Biochemist: The target is the OmpA-like transmembrane domain-containing outer membrane protein from Halomonadaceae.

Target sequence: MHAKERMMKRLIATAALATLVASPVLAQSYPGVPDAGPYLGAGIGHAKLDFNIEGFYRDLGFPNVSSDDTDVSYKLFAGYQFNPYFAVEAGYVDFGSFTASSTAAGFSGDAKLSVDGFTAALVGKLPIQSGFSVYGKLGMVAWDADLKESASFMGMSASASYGEDGTDPFYGIGAEYVVNQIVMRAELERYDISESGEDFTIDMISGSIGYRF

Starting minibinder: GKHHYTMREYLLMAALSVFIKMLGFLIKIEGKLAPEVVKYAYRMARNLIKAAEKAIAAGDDDDMKEIKKLAKKLKKAKKKFKKKYPDVLADEPD

Structural biologist: All structures and binding effects here are computed, not measured.

Biochemist: Characterise the predicted outcome of replacing the binder's Met22 with Ile and Leu70 with Phe.

Structural biologist: Impaired binding. In helix 1, Ile22 keeps the target's Phe107 and Ala151 but trades Ser152 and Phe153 for Ala158. Binder Ser17 also loses its hydrogen bond to target Tyr162, which position 70 only grazes either way. Branching may suit position 22 poorly, though neither replacement is isolated.

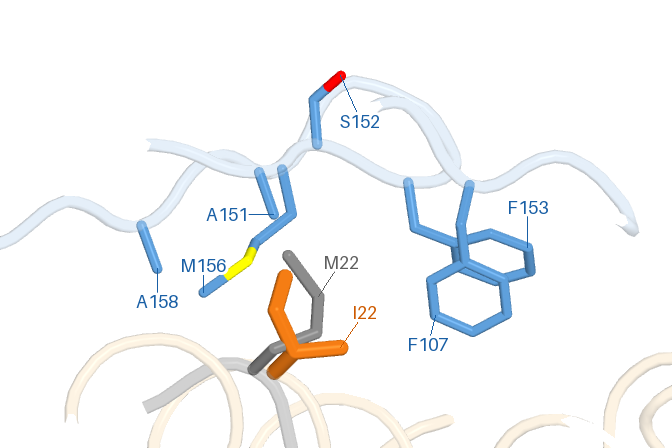
Met22 to Ile near Phe107, Ala151 and Phe153, with the old side chain gray, the new one orange and target residues blue. Only one of the repeated predictions is pictured each time, with dashes for its possible hydrogen bonds; the text goes by what most predictions agree on, which may be fewer bonds.

Biochemist: Is Leu12 to Trp with Ala14 to Val bad news?

Structural biologist: Yes, predicted binding suffers badly, and no reliable bound arrangement emerges. Ala14 normally nestles against the target's Leu147, Glu149 and Tyr162, while Leu12 skims Phe56 and Leu60. Either larger side chain could crowd the interface.

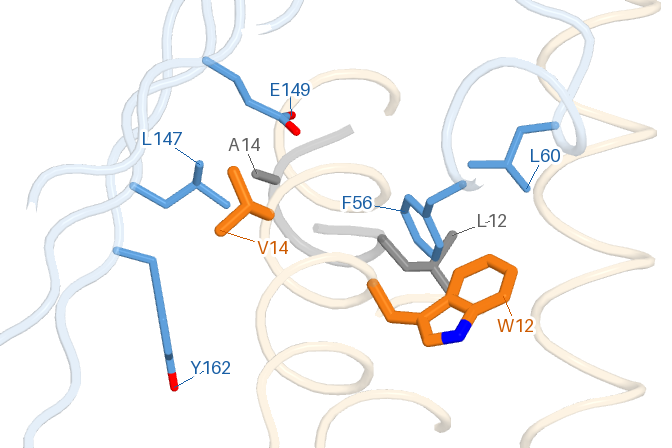
Leu12 to Trp and Ala14 to Val, with target Phe56, Leu60, Leu147, Glu149 and Tyr162.

Biochemist: What affinity change is expected for Val18 to Met?

Structural biologist: A large decrease. Valine rests across the target's strands, on Glu149 to Ala151 and Ala158 to Ala160. Methionine keeps Ser150 and Ala151 and reaches Phe62, but abandons the rest. This patch apparently favors a compact side chain.

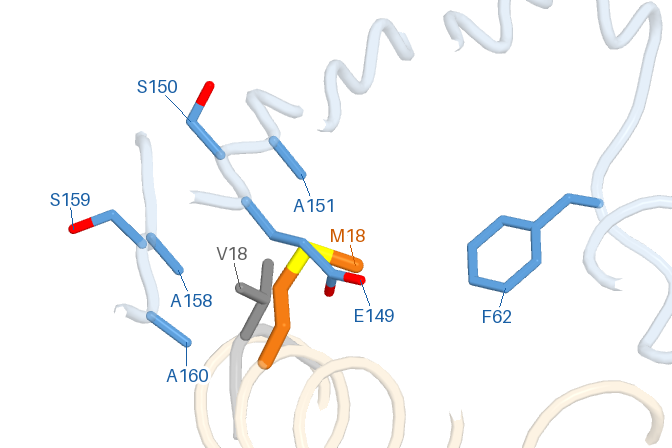
Val18 to Met, with target Phe62, Ser150, Ala151 and Ala158.

Biochemist: Characterise the modelled effect of Ala14 to Met.

Structural biologist: Severely impaired binding. Methionine adds contacts with the target's Lys148, Ala160 and Ser161, but binder Val18 comes away from Ser150 and Ala151. The bulk probably props helix 1 off the strands.

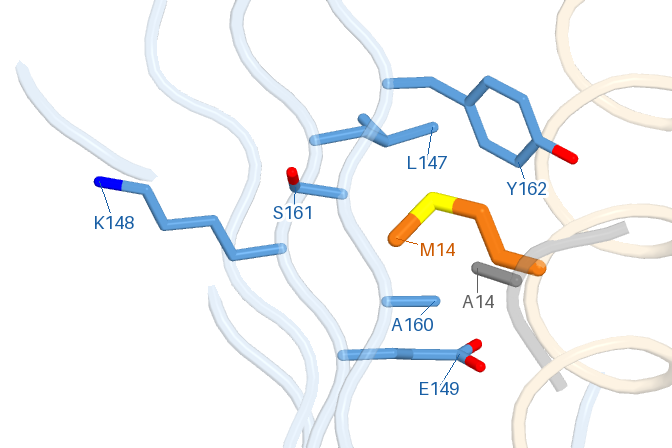
Ala14 to Met, with target Leu147, Lys148, Ala160 and Ser161.

Biochemist: Does Ala14 to Arg hurt?

Structural biologist: Yes, predicted binding falls sharply, with no dependable placement on the target. Arginine could in principle pair with the target's Glu149, but it probably cannot fit where alanine sits.

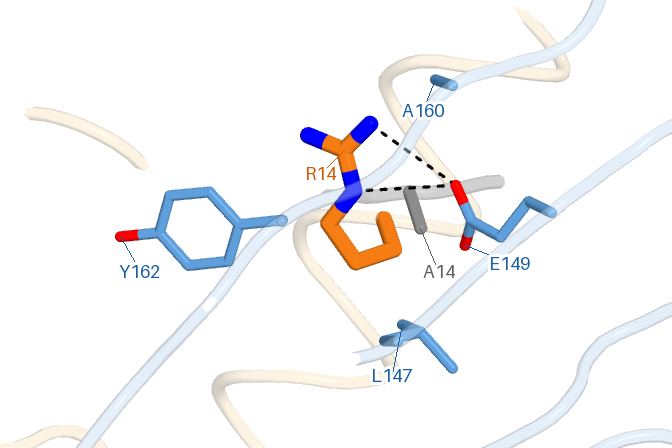
Ala14 to Arg, with target Leu147, Glu149 and Tyr162.

Biochemist: What is expected from Arg8 to Lys with Met22 to Gln?

Structural biologist: A decrease in affinity. Lys8 preserves the contacts with the target's Phe51 and Phe56 and the salt bridge to Glu198. Gln22 hydrogen-bonds to the backbone of Ala151 and Met156 but leaves Phe107 and Phe153. Losing that hydrophobic contact is the likelier cause, though unproven.

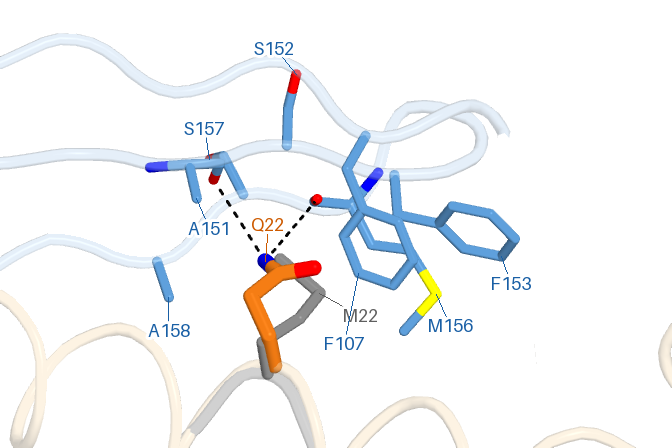
Met22 to Gln, with target Phe107, Ala151, Phe153 and Met156.

Biochemist: Characterise the predicted outcome of Met44 to Gln.

Structural biologist: Improved binding, making this the best design so far. In helix 2, glutamine retains methionine's contacts with the target's Gly61 and Phe62 and adds a hydrogen bond to the Leu60 backbone, while binder Asn47 loses its own. Binder Leu12 also settles against Leu60, and Leu48 against Phe62. The amide may seat this edge more snugly.

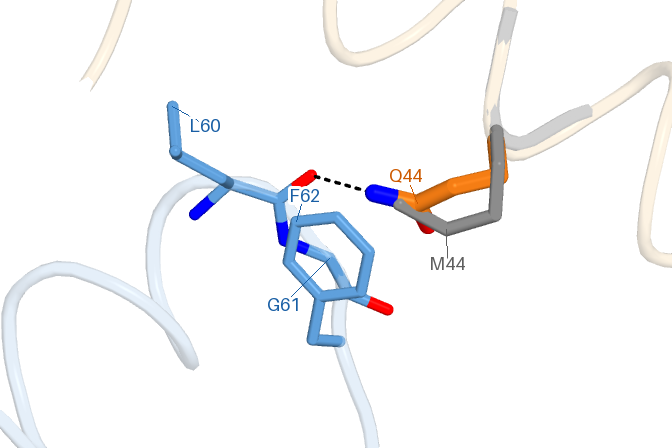
Met44 to Gln, with target Leu60, Gly61 and Phe62.

Biochemist: Building on Gln44, is Tyr10 to Phe with Tyr40 to Asn bad news?

Structural biologist: Yes, modelled binding suffers. Phe10 touches more of the target but lacks the hydroxyl that bonds to Glu164. Asn40 gives up tyrosine's hold on Pro63, Ala104, Ala105 and Phe107, and binder Met22 and Leu26 also leave Phe107. Either replacement could be responsible.

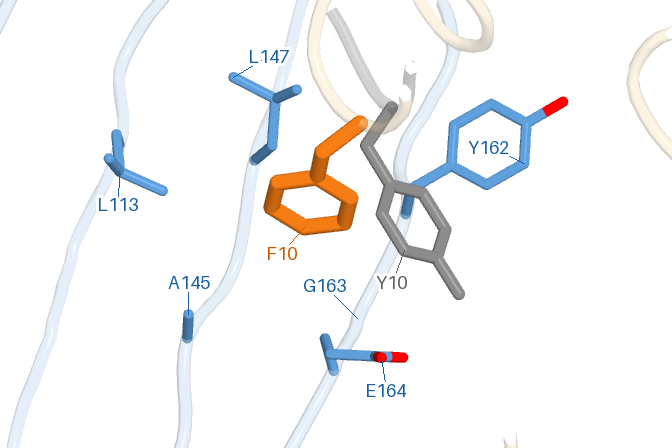
Tyr10 to Phe, with target Leu147, Tyr162 and Glu164.

Biochemist: What affinity change is expected for Met7 to Leu with Ala15 to Ser?

Structural biologist: An increase, so both join Gln44 in the best design so far. Leu7 keeps the target's Leu113 and Phe200 and picks up Phe51. Ser15 retains the backbone hydrogen bond to Glu149 and adds one through its hydroxyl. Both plausibly help, although Leu12 slips off the target's Leu60.

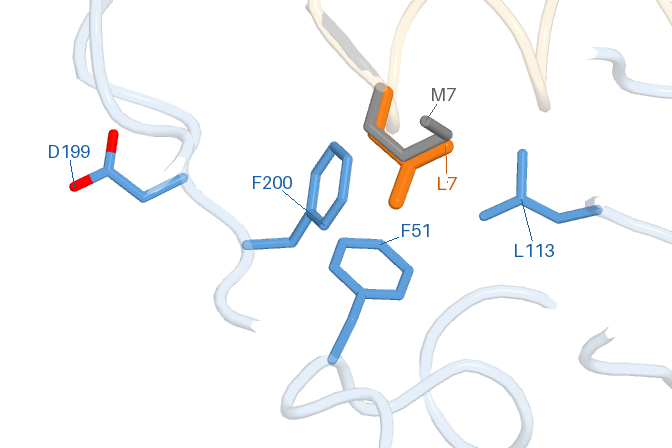
Met7 to Leu, with target Phe51, Leu113 and Phe200.

Biochemist: Characterise the computed effect of Phe25 to Met with Ile29 to Ser.

Structural biologist: Essentially unchanged binding, so neither is kept. Met25 covers the target's Met156, Ser157 and Ala158 as phenylalanine does. Loop residue 29 largely releases Met156, but binder Leu26 gains that contact, perhaps compensating.

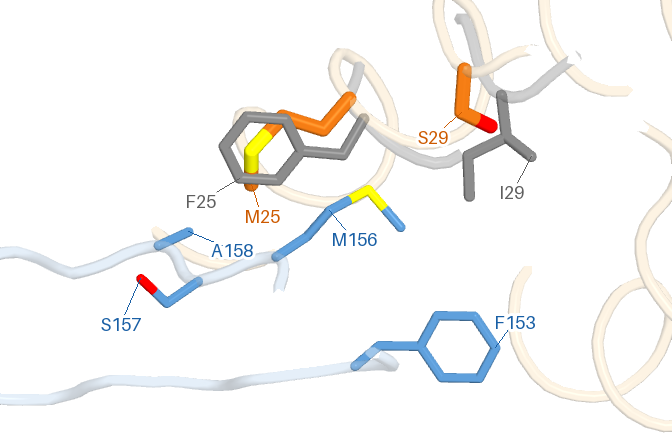
Phe25 to Met and Ile29 to Ser, with target Met156, Ser157 and Ala158.

Biochemist: Is Leu11 to Val with Ser15 to Thr a setback?

Structural biologist: Yes, predicted binding weakens. The shorter Val11 keeps the target's Phe56 and Leu147 but exchanges Phe51 for Tyr57. Thr15 touches Phe62 and keeps the side-chain bond to Glu149, but loses the backbone one. Both introduce branching near the backbone, which may disturb how helix 1 sits.

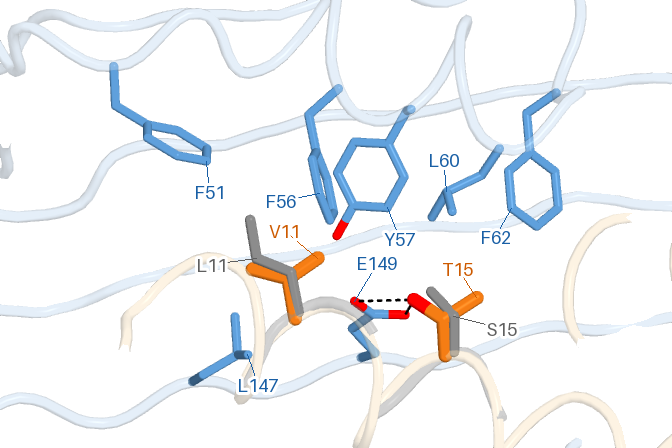
Leu11 to Val and Ser15 to Thr, with target Phe51, Tyr57, Phe62 and Glu149.

Biochemist: What affinity change is expected for Met22 to Leu?

Structural biologist: None to speak of, and methionine stays. Leucine holds only the target's Phe107, dropping Ala151, Ser152 and Phe153, while binder Phe19 gains Phe62. So losing Phe153 need not be costly, and probably does not by itself explain the earlier Ile22 variant.

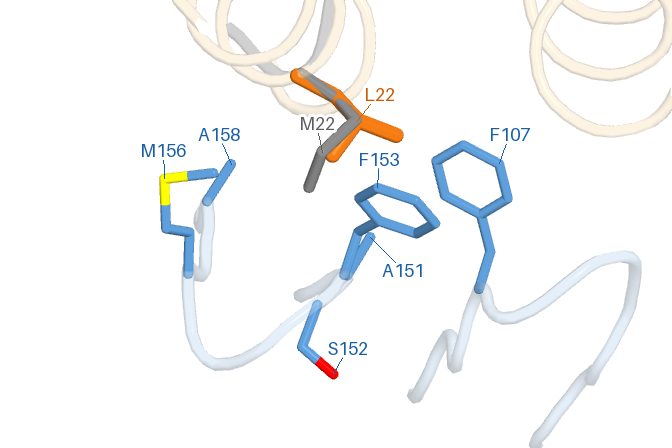
Met22 to Leu, with target Phe107, Ala151 and Phe153.

Biochemist: Characterise the predicted outcome of Val18 to Ser with Leu48 to Glu.

Structural biologist: Greatly impaired binding, with no trustworthy complex. Serine would remove valine's hydrophobic cover from the target's strands, and glutamate would put a charge where leucine meets Leu60 and Phe62. Either could be damaging.

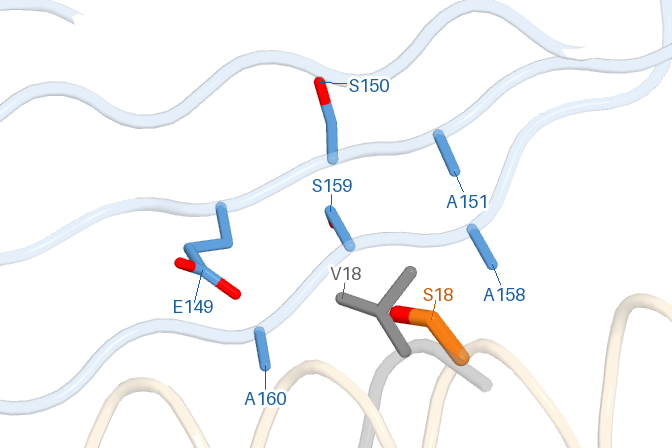
Val18 to Ser laid onto the earlier design's pose, with target Glu149, Ala151 and Ala158.

Biochemist: Is Arg8 to Lys with Ala14 to His bad news?

Structural biologist: Yes, modelled binding drops steeply. His14 hydrogen-bonds to the backbone of the target's Leu147 and Tyr162, yet Lys8 loses Glu198, binder Leu7 loses Leu113, and binder His4 no longer rests on Glu164. Crowding at 14 would fit the earlier results, though lysine may contribute.

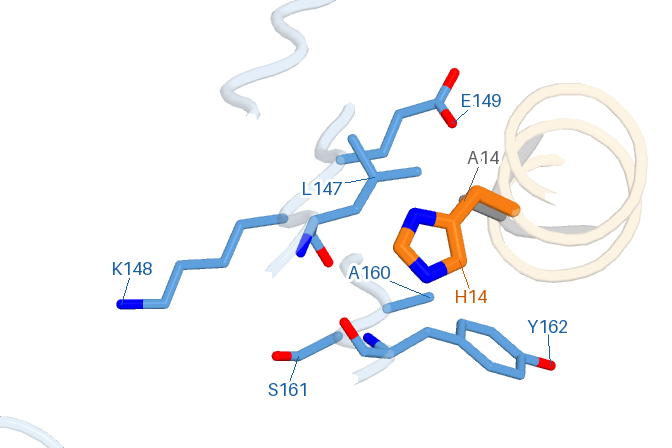
Ala14 to His, with target Leu147, Glu149 and Tyr162.

Biochemist: What is expected from Leu7 to Ile with Arg8 to Val?

Structural biologist: A decrease in affinity. Ile7 keeps the target's Phe200 but loses Phe51 and Leu113, while Val8 still touches Phe51, Phe56 and Glu198. That points toward side-chain shape at 7, although removing the positive charge beside Glu198 could also matter.

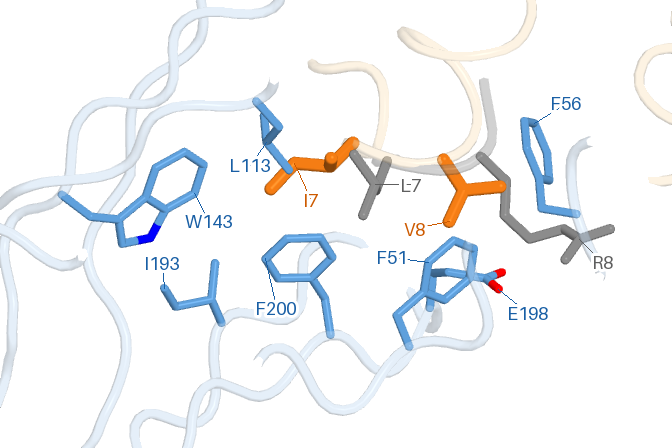
Leu7 to Ile and Arg8 to Val, with target Phe51, Leu113, Glu198 and Phe200.

Biochemist: Characterise the predicted outcome of Ala14 to Arg with Leu26 to His.

Structural biologist: Severely impaired binding, with no credible docked structure. Histidine brings polarity where leucine meets the target's Phe107 and Phe153. But Arg14 alone is similarly disruptive in the starting design, so this says little about position 26.

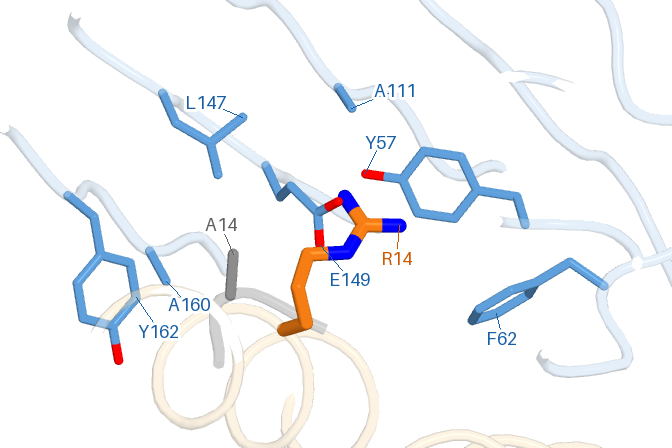
Ala14 to Arg laid onto the earlier design's pose, with target Leu147, Glu149 and Tyr162.

Biochemist: Which design comes out best overall?

Structural biologist: The one carrying Met7 to Leu, Ala15 to Ser and Met44 to Gln. It is predicted to bind better than the start, with a confidently modelled interface.

Final sequence: GKHHYTLREYLLMASLSVFIKMLGFLIKIEGKLAPEVVKYAYRQARNLIKAAEKAIAAGDDDDMKEIKKLAKKLKKAKKKFKKKYPDVLADEPD

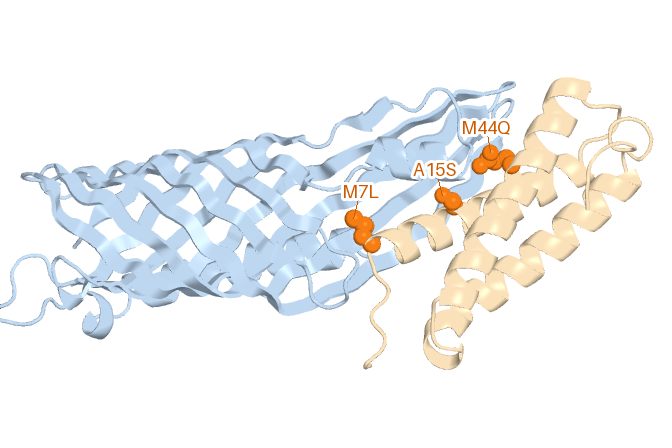
The whole final complex, with the target pale blue, the binder pale orange and the changed side chains as orange spheres.

Biochemist: What does this target want from a binder?

Structural biologist: The predictions favor helix 1 lying close against the target's strands, with tiny Ala14 by Glu149 and Tyr162 and compact, hydrophobic Val18 by Ala151 and Ala158. They favor leucines at binder positions 7 and 11 for the hydrophobic patch around Phe51, and methionine or leucine at 22 against Phe107.

Polar groups appear useful where they bond without crowding: Gln44 to the target's Leu60 backbone and, less certainly, Ser15 to Glu149 and Tyr10 to Glu164. Tyr40 and Leu48 look worth keeping on helix 2, while 25 and 29 seem tolerant.

Above all, the predictions argue against enlarging 14 or lengthening 18, even when that creates new contacts. Paired replacements also caution against isoleucine, valine or threonine at 7, 11 and 15, and polar side chains at 18, 22 and 48.